Antibody recognition of a DUF5666 domain-containing protein

A protein surface that mixes charged, polar and oily groups poses a double problem: a binder must cover the oily parts while replacing the water it strips from the rest. Here an antibody Fv faces such a site on a DUF5666 domain-containing protein from Alcaligenaceae. Every structure and binding effect described is computed rather than measured.

Target: MRALLLALCLSVSSLWACAQPAPQAGDVITLEGRIVLKGNEPFVVAVLESGDRQWDLRGLTRQQMQDLQSRTVTVTGTVARPAGEAGGGMPAQLQVQSIR

Starting design: VH: QVQLVESGGGVVRPGRSLRLSCAASGFTFSIHGMNWVRQAPGKGLEWVAYIRFNGNKKYYRDSVKGRFTISRDDSKNTLYLQMNSLRTEDTAVYYCARTGHEYEDGYQLDIGMDVWGLGTTVTVSS VL: DIVMTQSPLSLSVTPGEPASISCRSSQSLLHEMGINFLDWYLQKPGHSPQLLIYLASKRASGVPDRFSGSGSGTEYTLKISRVEAEDVGVYYCMQDLQAPYTFGQGTKLEIK

Backbone model:
């Protein structure tokens, strides 16, 4: 049992990117990225482009969207919807706590 | 004391150009989408064009595409409609109208045209 | 284009009585997020239009509670519980779900 688990960990540690846990709903995380305004009319959505991932930002005012668009920011917030299968294939969402 | 004031209407011959302006005051212009809506004499309302608050999307009714250009200058709190190749069927009162917005379910949402100007009259006749 | 059809096109009402105006769209105005993008406007004689109802059922600021909107999908209704003399004018529905945004033909309301 321990030898099998150690062999799995050692095999995956050289490809450790696949062992990295994805953010889960309720996690508080910090991301750096660029804010882009998207969404289909009549909706306006602020999207944080962080690395190769995109996060819909919840809780921004219209004024914040206007002031922050195209800026690179650091966002701390709570995962409202995780990426991928855990989020049902819907866009990942972050409830914003702070931006700097 | 939210206000929209249109100007630039007049009487012109077909094929000519006019530029309408709409001066905004009493609110933060840069966070509102803006519209032009027209009304021919004795007729109903007809939406003409829309520009998103950050200017990255513009929509037009089909009958004005390629002839009319909506634009905004947030530093002057002013909306514009450049009208080229005018036709007799463009004769109308032109209203400037502000799109309202609400926060709904975590998203910013455009709602309806909650502020209107008094209109400016455009007459195209030969 | 989404075609908006109002009924009736003209309405004559005794003061104090209710009025009802219907609006039908050629396509559903119900967005996948459960929101109906249908507005109601009133244009009083000699005035600019004013917003009455947005998102099918929400009253705009300053609009009396005798005005109410309802409906979903392709069928919408504006109701005035007790018509007053100041309610005279032309009522328009409008969809703002997708461009080109489109108005109904208008319903003229008069007092008997």
């Amino acid at each position: 049992m321990r030898a099998l688990l150690l062999a799995l960990c050692l095999s995956v540690s050289s490809l450790w990117a696949c062992a990295q846990p994805a953010p889960q709903a309720g996690d508080v995380i910090t991301l750096e990225g660029r804010i882009v305004l998207k969404g289909n009319e009549p909706f306006v959505v602020a999207v944080l482009e962080s690395g190769d991932r995109q996060w819909d930002l919840r809780g921004l005012t219209r004024q914040q969207m206007q002031d922050l668009q195209s800026r690179t920011v650091t966002v701390t917030g709570t995962v409202a919807r995780p990426a991928g299968e855990a989020g049902g294939g819907m866009p990942a969402q972050l409830q914003v706590q702070s931006i700097r | 004391q939210v206000q929209l004031v249109e100007s630039g209407g007049g009487v012109v011959r077909p094929g000519r150009s006019l530029r309408l302006s709409c001066a905004a005051s009493g609110f933060t212009f840069s966070i509102h989408g803006m519209n032009w809506v027209r009304q021919a004499p004795g007729k109903g309302l007809e939406w003409v064009a829309y520009i998103r608050f950050n200017g990255n999307k513009k929509y037009y009714r089909d009958s004005v595409k390629g002839r009319f250009t909506i634009s905004r200058d947030d530093s002057k709190n002013t909306l514009y409609l450049q009208m080229n190749s005018l036709r007799t069927e463009d004769t109308a009162v032109y209203y400037c109208a502000r799109t309202g917005h609400e926060y709904e379910d975590g998203y910013q949402l455009d709602i309806g045209m909650d502020v209107w100007g008094l209109g400016t009259t455009v007459t195209v006749s030969s | 284009d989404i075609v908006m059809t109002q009924s009736p096109l003209s309405l004559s009402v005794t003061p104090g009585e209710p009025a009802s105006i219907s609006c039908r769209s050629s396509q559903s105005l119900l967005h996948e997020m459960g929101i109906n993008f249908l507005d109601w406007y009133l244009q009083k004689p000699g005035h600019s239009p004013q917003l009455l109802i947005y998102l099918a059922s929400k009253r705009a600021s300053g609009v009396p509670d005798r005005f109410s909107g309802s409906g979903s999908g392709t069928e919408y209704t504006l109701k005035i519980s007790r018509v007053e003399a100041e309610d005279v004018g032309v009522y328009y529905c409008m969809q703002d779900l997708q461009a080109p945004y489109t108005f109904g033909q208008g319903t003229k309301l008069e007092i008997k």

The prefixes H: and L: mark the antibody's heavy and light chains, and unprefixed residues belong to the target. Numbering is sequential along each chain. Each mutant is built on, and compared with, the best design so far, initially the starting design.

The first mutant, H:p.Asp110Val, removes a charge from CDR-H3. The aspartate's partners are unknown, since the starting design cannot be placed reliably on the target. The mutant is predicted to bind worse. Its placement is also uncertain, so contacts offer no explanation.

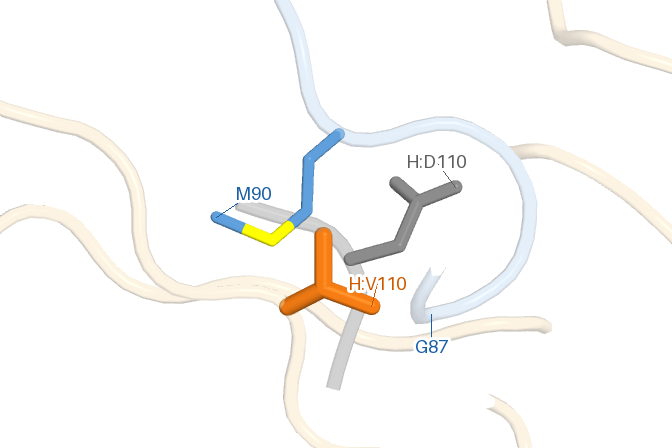
H:p.Asp110Val with Gly87 and Met90, the old binder overlaid on the new pose, with the old side chain gray, the new one orange and target residues blue. The close-ups each come from a single predicted structure, whose polar contacts are dashed; the description keeps to bonds found in a majority of the models.

H:p.Tyr107Asn and H:p.Asp110Phe remove one aromatic ring from this loop and add another, at positions without established contacts. The pair is computed to be unfavorable. No dependable pose emerges to show why.

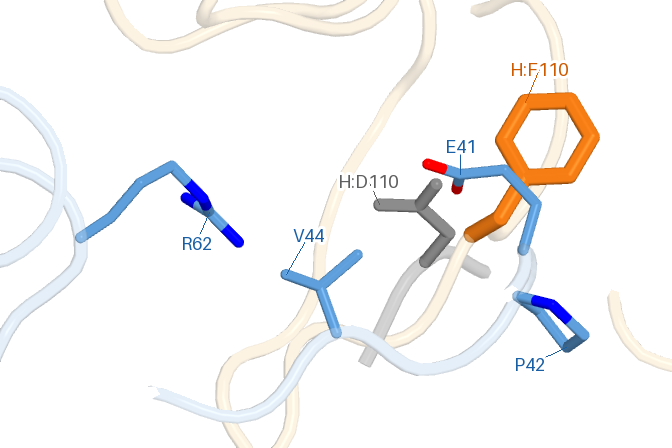
H:p.Asp110Phe with Glu41, Pro42, Val44 and Arg62.

H:p.Tyr107Phe deletes a hydroxyl, while L:p.Tyr101Leu replaces a CDR-L3 ring, and neither tyrosine has known partners. Together they are predicted to be harmful. The binding geometry remains unresolved.

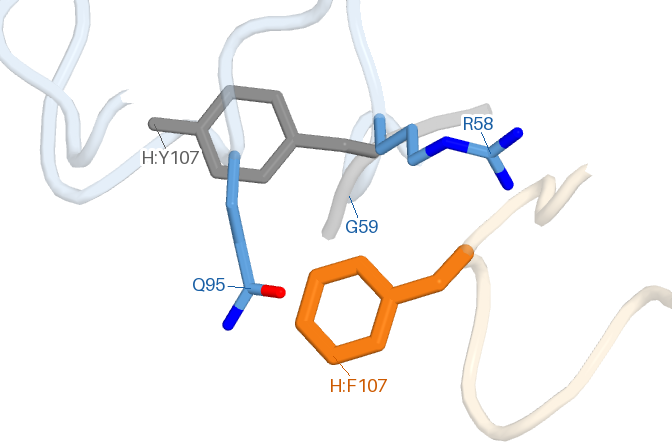
H:p.Tyr107Phe with Arg58, Gly59 and Gln95, the old binder overlaid on the new pose.

H:p.Ile31Trp and L:p.His31Leu alter the first CDR of each chain, again where contacts are undefined. This mutant is predicted to bind worse, and its model is too uncertain to suggest a cause.

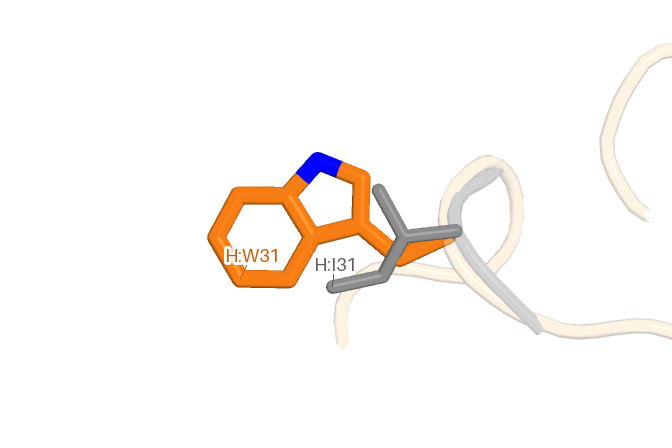
H:p.Ile31Trp, the old binder overlaid on the new pose.

H:p.Gln108Trp exchanges a flexible CDR-H3 amide, with no assignable partner, for an indole. The edit is computed to be favorable and is carried forward. The complex now has a well-defined pose, in which H:Trp108 lies against Thr61 and Arg62 and hydrogen-bonds to the Leu60 backbone. The added nonpolar surface probably helps seat the loop.

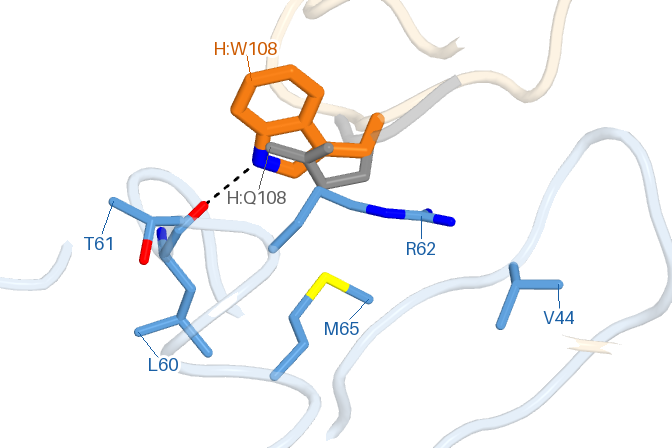
H:p.Gln108Trp with Leu60, Thr61, Arg62 and Met65.

H:p.Asn56Ser changes a CDR-H2 residue that grazes Gln69, and H:p.Tyr107Ile replaces a tyrosine that covers Phe43 and Val45 and hydrogen-bonds to Gln93. The combination is predicted to be harmful. The pose becomes uncertain again, plausibly because isoleucine has neither ring nor hydroxyl, although the serine may contribute.

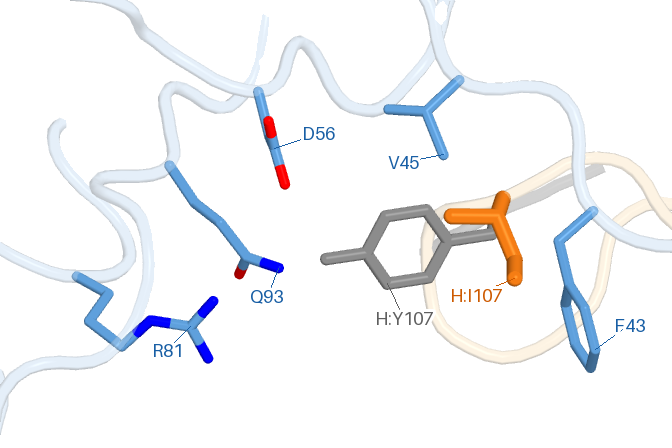
H:p.Tyr107Ile with Phe43, Val45 and Gln93.

L:p.Asp96Tyr enlarges a CDR-L3 residue that only brushes Pro42. It is predicted to bind about as well and is not kept. The tyrosine engages Pro42 no further, suggesting a peripheral position, and H:Tyr103 loses a hydrogen bond to the Gly59 backbone at no apparent cost.

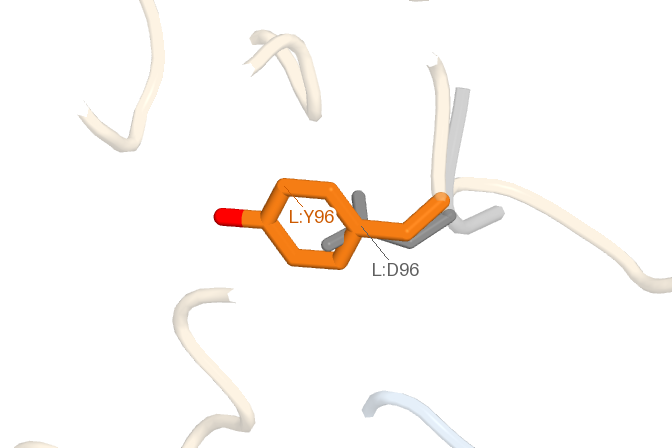
The side chains exchanged in L:p.Asp96Tyr.

H:p.Trp108Ile shrinks the residue that rests on Thr61 and Arg62 and bonds to the Leu60 backbone. The mutant is predicted to bind better and becomes the best design so far. Isoleucine keeps the packing without the hydrogen bond. H:Tyr103 shifts its bonding from the backbone of Gly59 to those of Leu60 and Thr61, the H:Asp105 backbone bonds to Arg58, and H:Leu109 loosens from Phe43. A compact hydrophobe seems to let neighboring polar groups settle against the target.

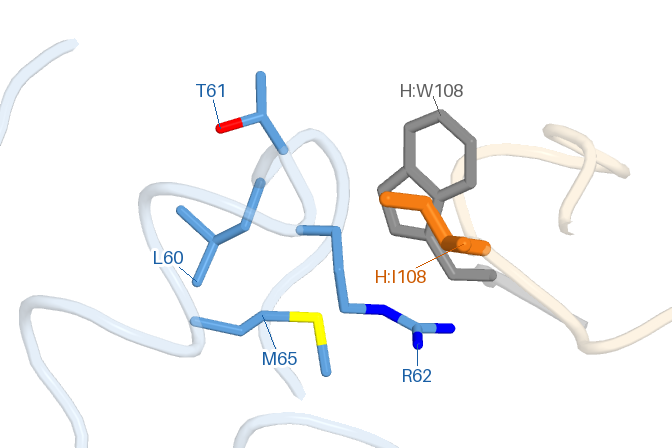
H:p.Trp108Ile with Leu60, Thr61, Arg62 and Met65.

H:p.Leu109Phe puts a ring where leucine skims Pro42, Phe43 and Arg62. The edit is computed to be neutral and is set aside. Phenylalanine does pack against Phe43, but the extra bulk apparently brings no net benefit.

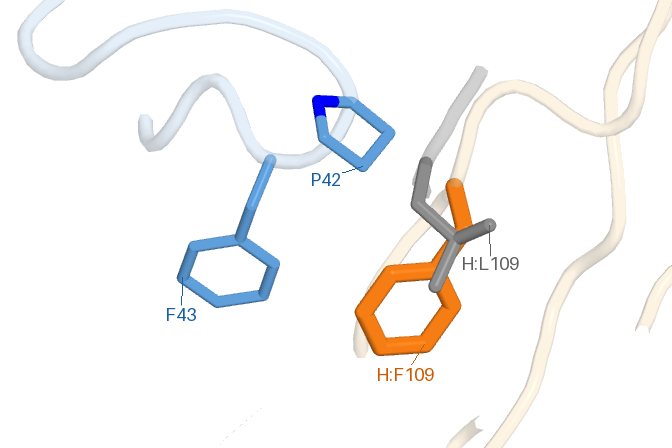
H:p.Leu109Phe with Pro42 and Phe43.

H:p.Tyr103Glu removes the tyrosine bonded to the Leu60 and Thr61 backbones, while H:p.Glu104Ile replaces a residue with no lasting target contact. The pair is predicted to be helpful, and both edits are retained. Neither new residue steadily touches the target. Elsewhere, the H:Ile31 backbone bonds to Arg62, H:Ile108 reaches Met65 and H:Leu109 returns to Phe43. The benefit may therefore come through loop shape, and cannot be assigned to either edit.

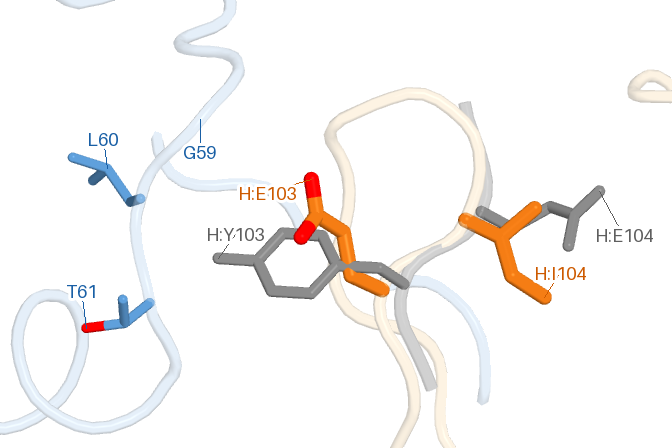
H:p.Tyr103Glu and H:p.Glu104Ile with Gly59, Leu60 and Thr61.

H:p.Phe53Arg replaces a CDR-H2 ring nestled among Leu37, Arg62, Met65 and Gln66. Its companion, H:p.Gly106Glu, changes a glycine bonded backbone to backbone with Gly59. This mutant is predicted to bind far worse, with no trustworthy pose. Arginine would bring positive charge into a partly oily patch beside Arg62, and glutamate may crowd the close backbone approach. Either could be responsible.

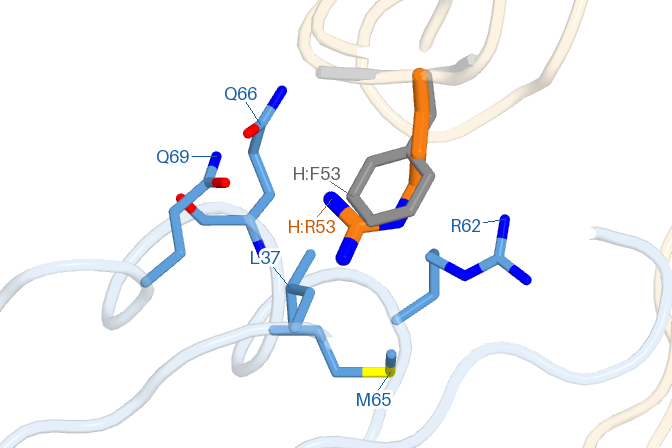
H:p.Phe53Arg, overlaid on the earlier design's pose, with Leu37, Arg62, Met65 and Gln66.

H:p.Asn54Gln lengthens an amide that touches and hydrogen-bonds to Gln69. Alongside it, H:p.Asp105Lys reverses the charge of a residue holding Arg58 by a salt bridge and a backbone hydrogen bond. The pair is computed to be strongly unfavorable. H:Gln54 keeps Gln69 and adds Gln66, but H:Ser30 loses its own bond to Gln66, and H:Lys105 scarcely reaches Arg58. Repulsion from that arginine is a likely contributor, though it is not tested alone.

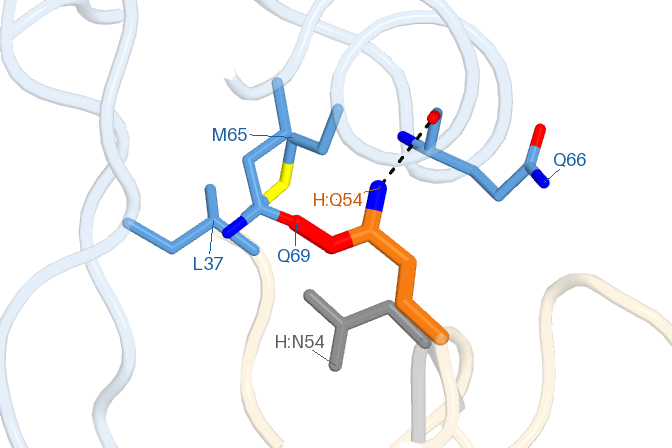
H:p.Asn54Gln with Leu37, Met65, Gln66 and Gln69.

H:p.Lys57Ser shortens a hydrogen-bond partner of Asn40, and H:p.Tyr107Gln replaces the tyrosine that spans Phe43, Val45 and Arg58 and bonds to Gln93. Together they are predicted to be very harmful. The antibody can no longer be placed with confidence. This fits a need for tyrosine's broad ring, although losing the lysine may also matter.

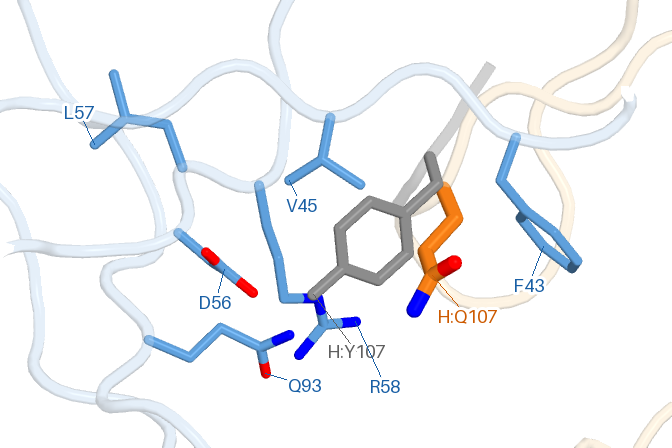
H:p.Tyr107Gln with Phe43, Val45, Arg58 and Gln93.

H:p.Asp110His replaces a carboxylate in mixed surroundings: the aspartate sits near the like-charged Glu41, forms a salt bridge with Arg62, and meets Pro42 through packing and a backbone hydrogen bond. The mutant is predicted to bind much worse. Histidine lies against Glu41 and Pro42, but the bridge and hydrogen bond disappear. H:Phe53 also leaves Met65, while L:Phe37 gains Phe43. Pairing with Arg62 appears to outweigh any repulsion from Glu41.

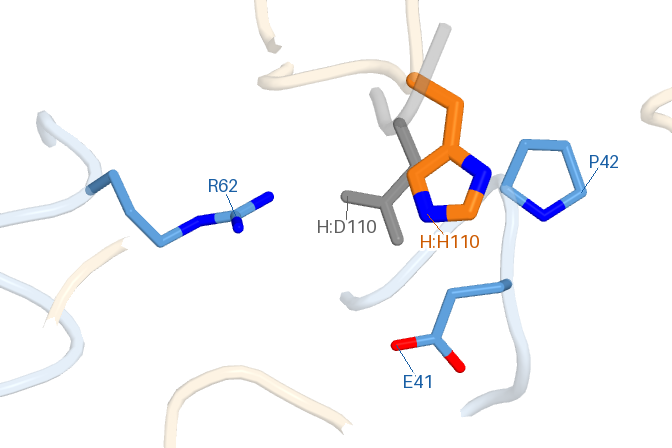
H:p.Asp110His with Glu41, Pro42 and Arg62.

H:p.Ile31Asp changes a CDR-H1 residue that leans on Arg62 and Gln63, and H:p.Leu109Ala trims a side chain touching Phe43. The pair is predicted to be harmless but no improvement, and is not adopted. H:Asp31 keeps the packing and backbone bond with Arg62 but loses Gln63, while alanine still meets Phe43. L:His31 gains Pro42, L:Phe37 gains Phe43 and H:Tyr107 gains Asp56, whereas CDR-H2 loses packing against Leu37, Glu41 and Gln69. These changes may simply cancel.

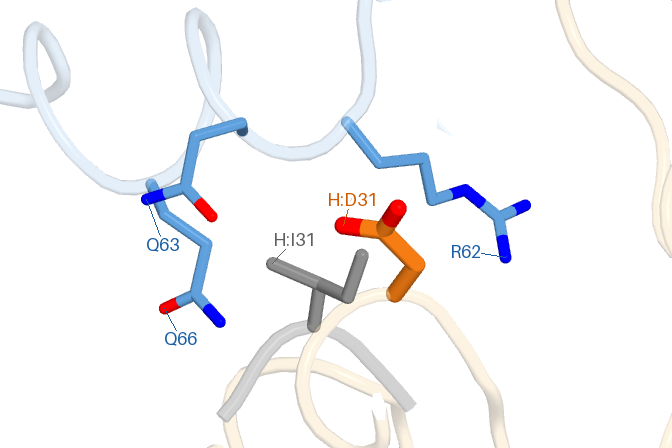
H:p.Ile31Asp with Arg62, Gln63 and Gln66.

H:p.Ser30Gln alters a residue whose backbone bonds to Gln66, while H:p.Phe53Gln substitutes an amide for the ring among Leu37, Arg62, Met65 and Gln66. The combination is computed to be highly unfavorable and leaves the pose in doubt. With charged and neutral replacements faring alike, the ring itself probably matters, though both mutants carry a second edit.

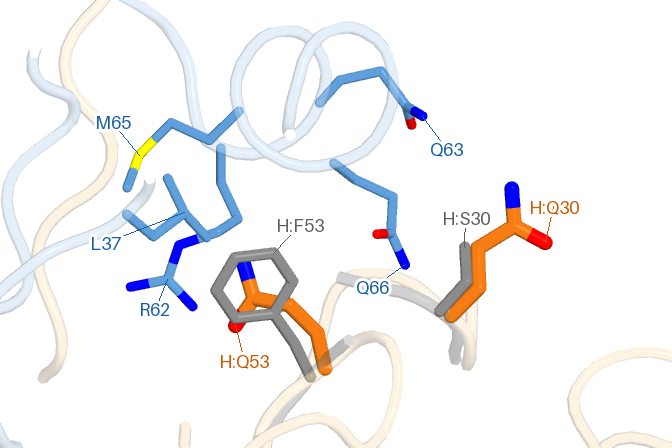
H:p.Phe53Gln and H:p.Ser30Gln, overlaid on the earlier design's pose, with Leu37, Arg62, Met65 and Gln66.

H:p.Leu109Ala again trims the leucine on Phe43, now with L:p.Ile35Leu, at a CDR-L1 position lacking a steady partner. This mutant is predicted to bind far better, and both edits are kept. H:Ala109, L:Leu35 and L:Phe37 all pack against Phe43, and L:His31 meets Pro42, although H:Arg52 loses its packing on Glu41. Both alanine-containing mutants gain light-chain contacts, suggesting that the small side chain makes room. Their different outcomes could reflect the new L:Leu35, the retained H:Ile31, or both.

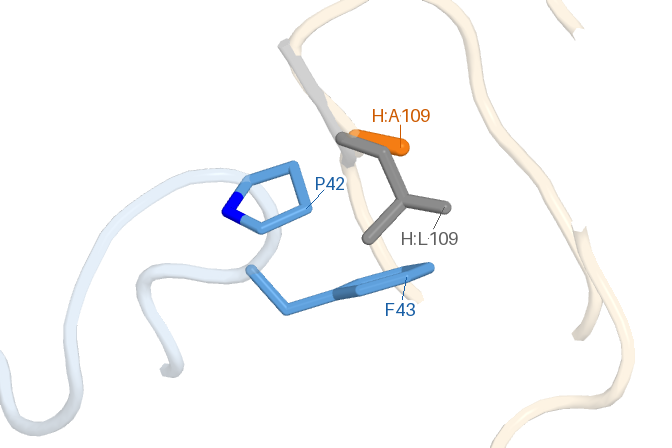
H:p.Leu109Ala with Pro42 and Phe43.

This mutant is the best overall, with a confidently modelled interface, and is predicted to bind far better than the start. Its net edits are H:p.Tyr103Glu, H:p.Glu104Ile, H:p.Gln108Ile, H:p.Leu109Ala and L:p.Ile35Leu.

Final design: VH: QVQLVESGGGVVRPGRSLRLSCAASGFTFSIHGMNWVRQAPGKGLEWVAYIRFNGNKKYYRDSVKGRFTISRDDSKNTLYLQMNSLRTEDTAVYYCARTGHEEIDGYIADIGMDVWGLGTTVTVSS VL: DIVMTQSPLSLSVTPGEPASISCRSSQSLLHEMGLNFLDWYLQKPGHSPQLLIYLASKRASGVPDRFSGSGSGTEYTLKISRVEAEDVGVYYCMQDLQAPYTFGQGTKLEIK

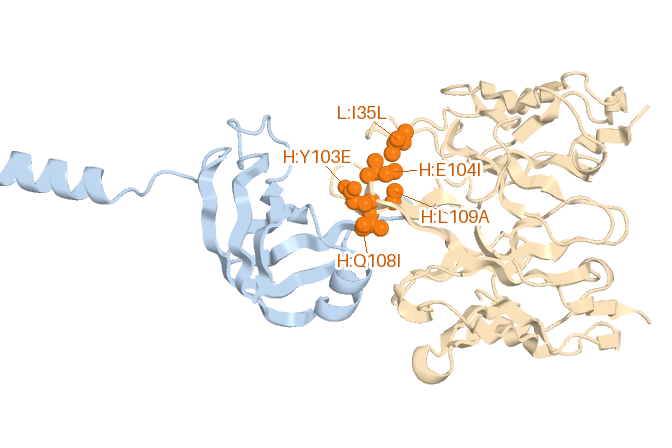
The final complex, with the target pale blue, the binder pale orange and side chains that differ from the start as orange spheres.

For this target, the predictions favor closely fitted nonpolar groups flanked by matched charges. In CDR-H3, that means compact H:Ile108 against Thr61, Arg62 and Met65, and acidic H:Asp110 paired with Arg62, both supported by single edits. Combined edits point to aromatic H:Phe53 by Leu37 and Met65, H:Tyr107 across Phe43 and Val45, and H:Asp105 and H:Gly106 beside Arg58 and Gly59. They also favor H:Glu103 with H:Ile104, and small H:Ala109 with L:Leu35 around Phe43. In the final model, H:Tyr50, H:Arg52 and H:Tyr59 supply polar partners for Glu41. The predictions argue against removing the rings of H:Phe53 or H:Tyr107, giving up the H:Asp110 carboxylate, or placing positive charge beside the target's arginines.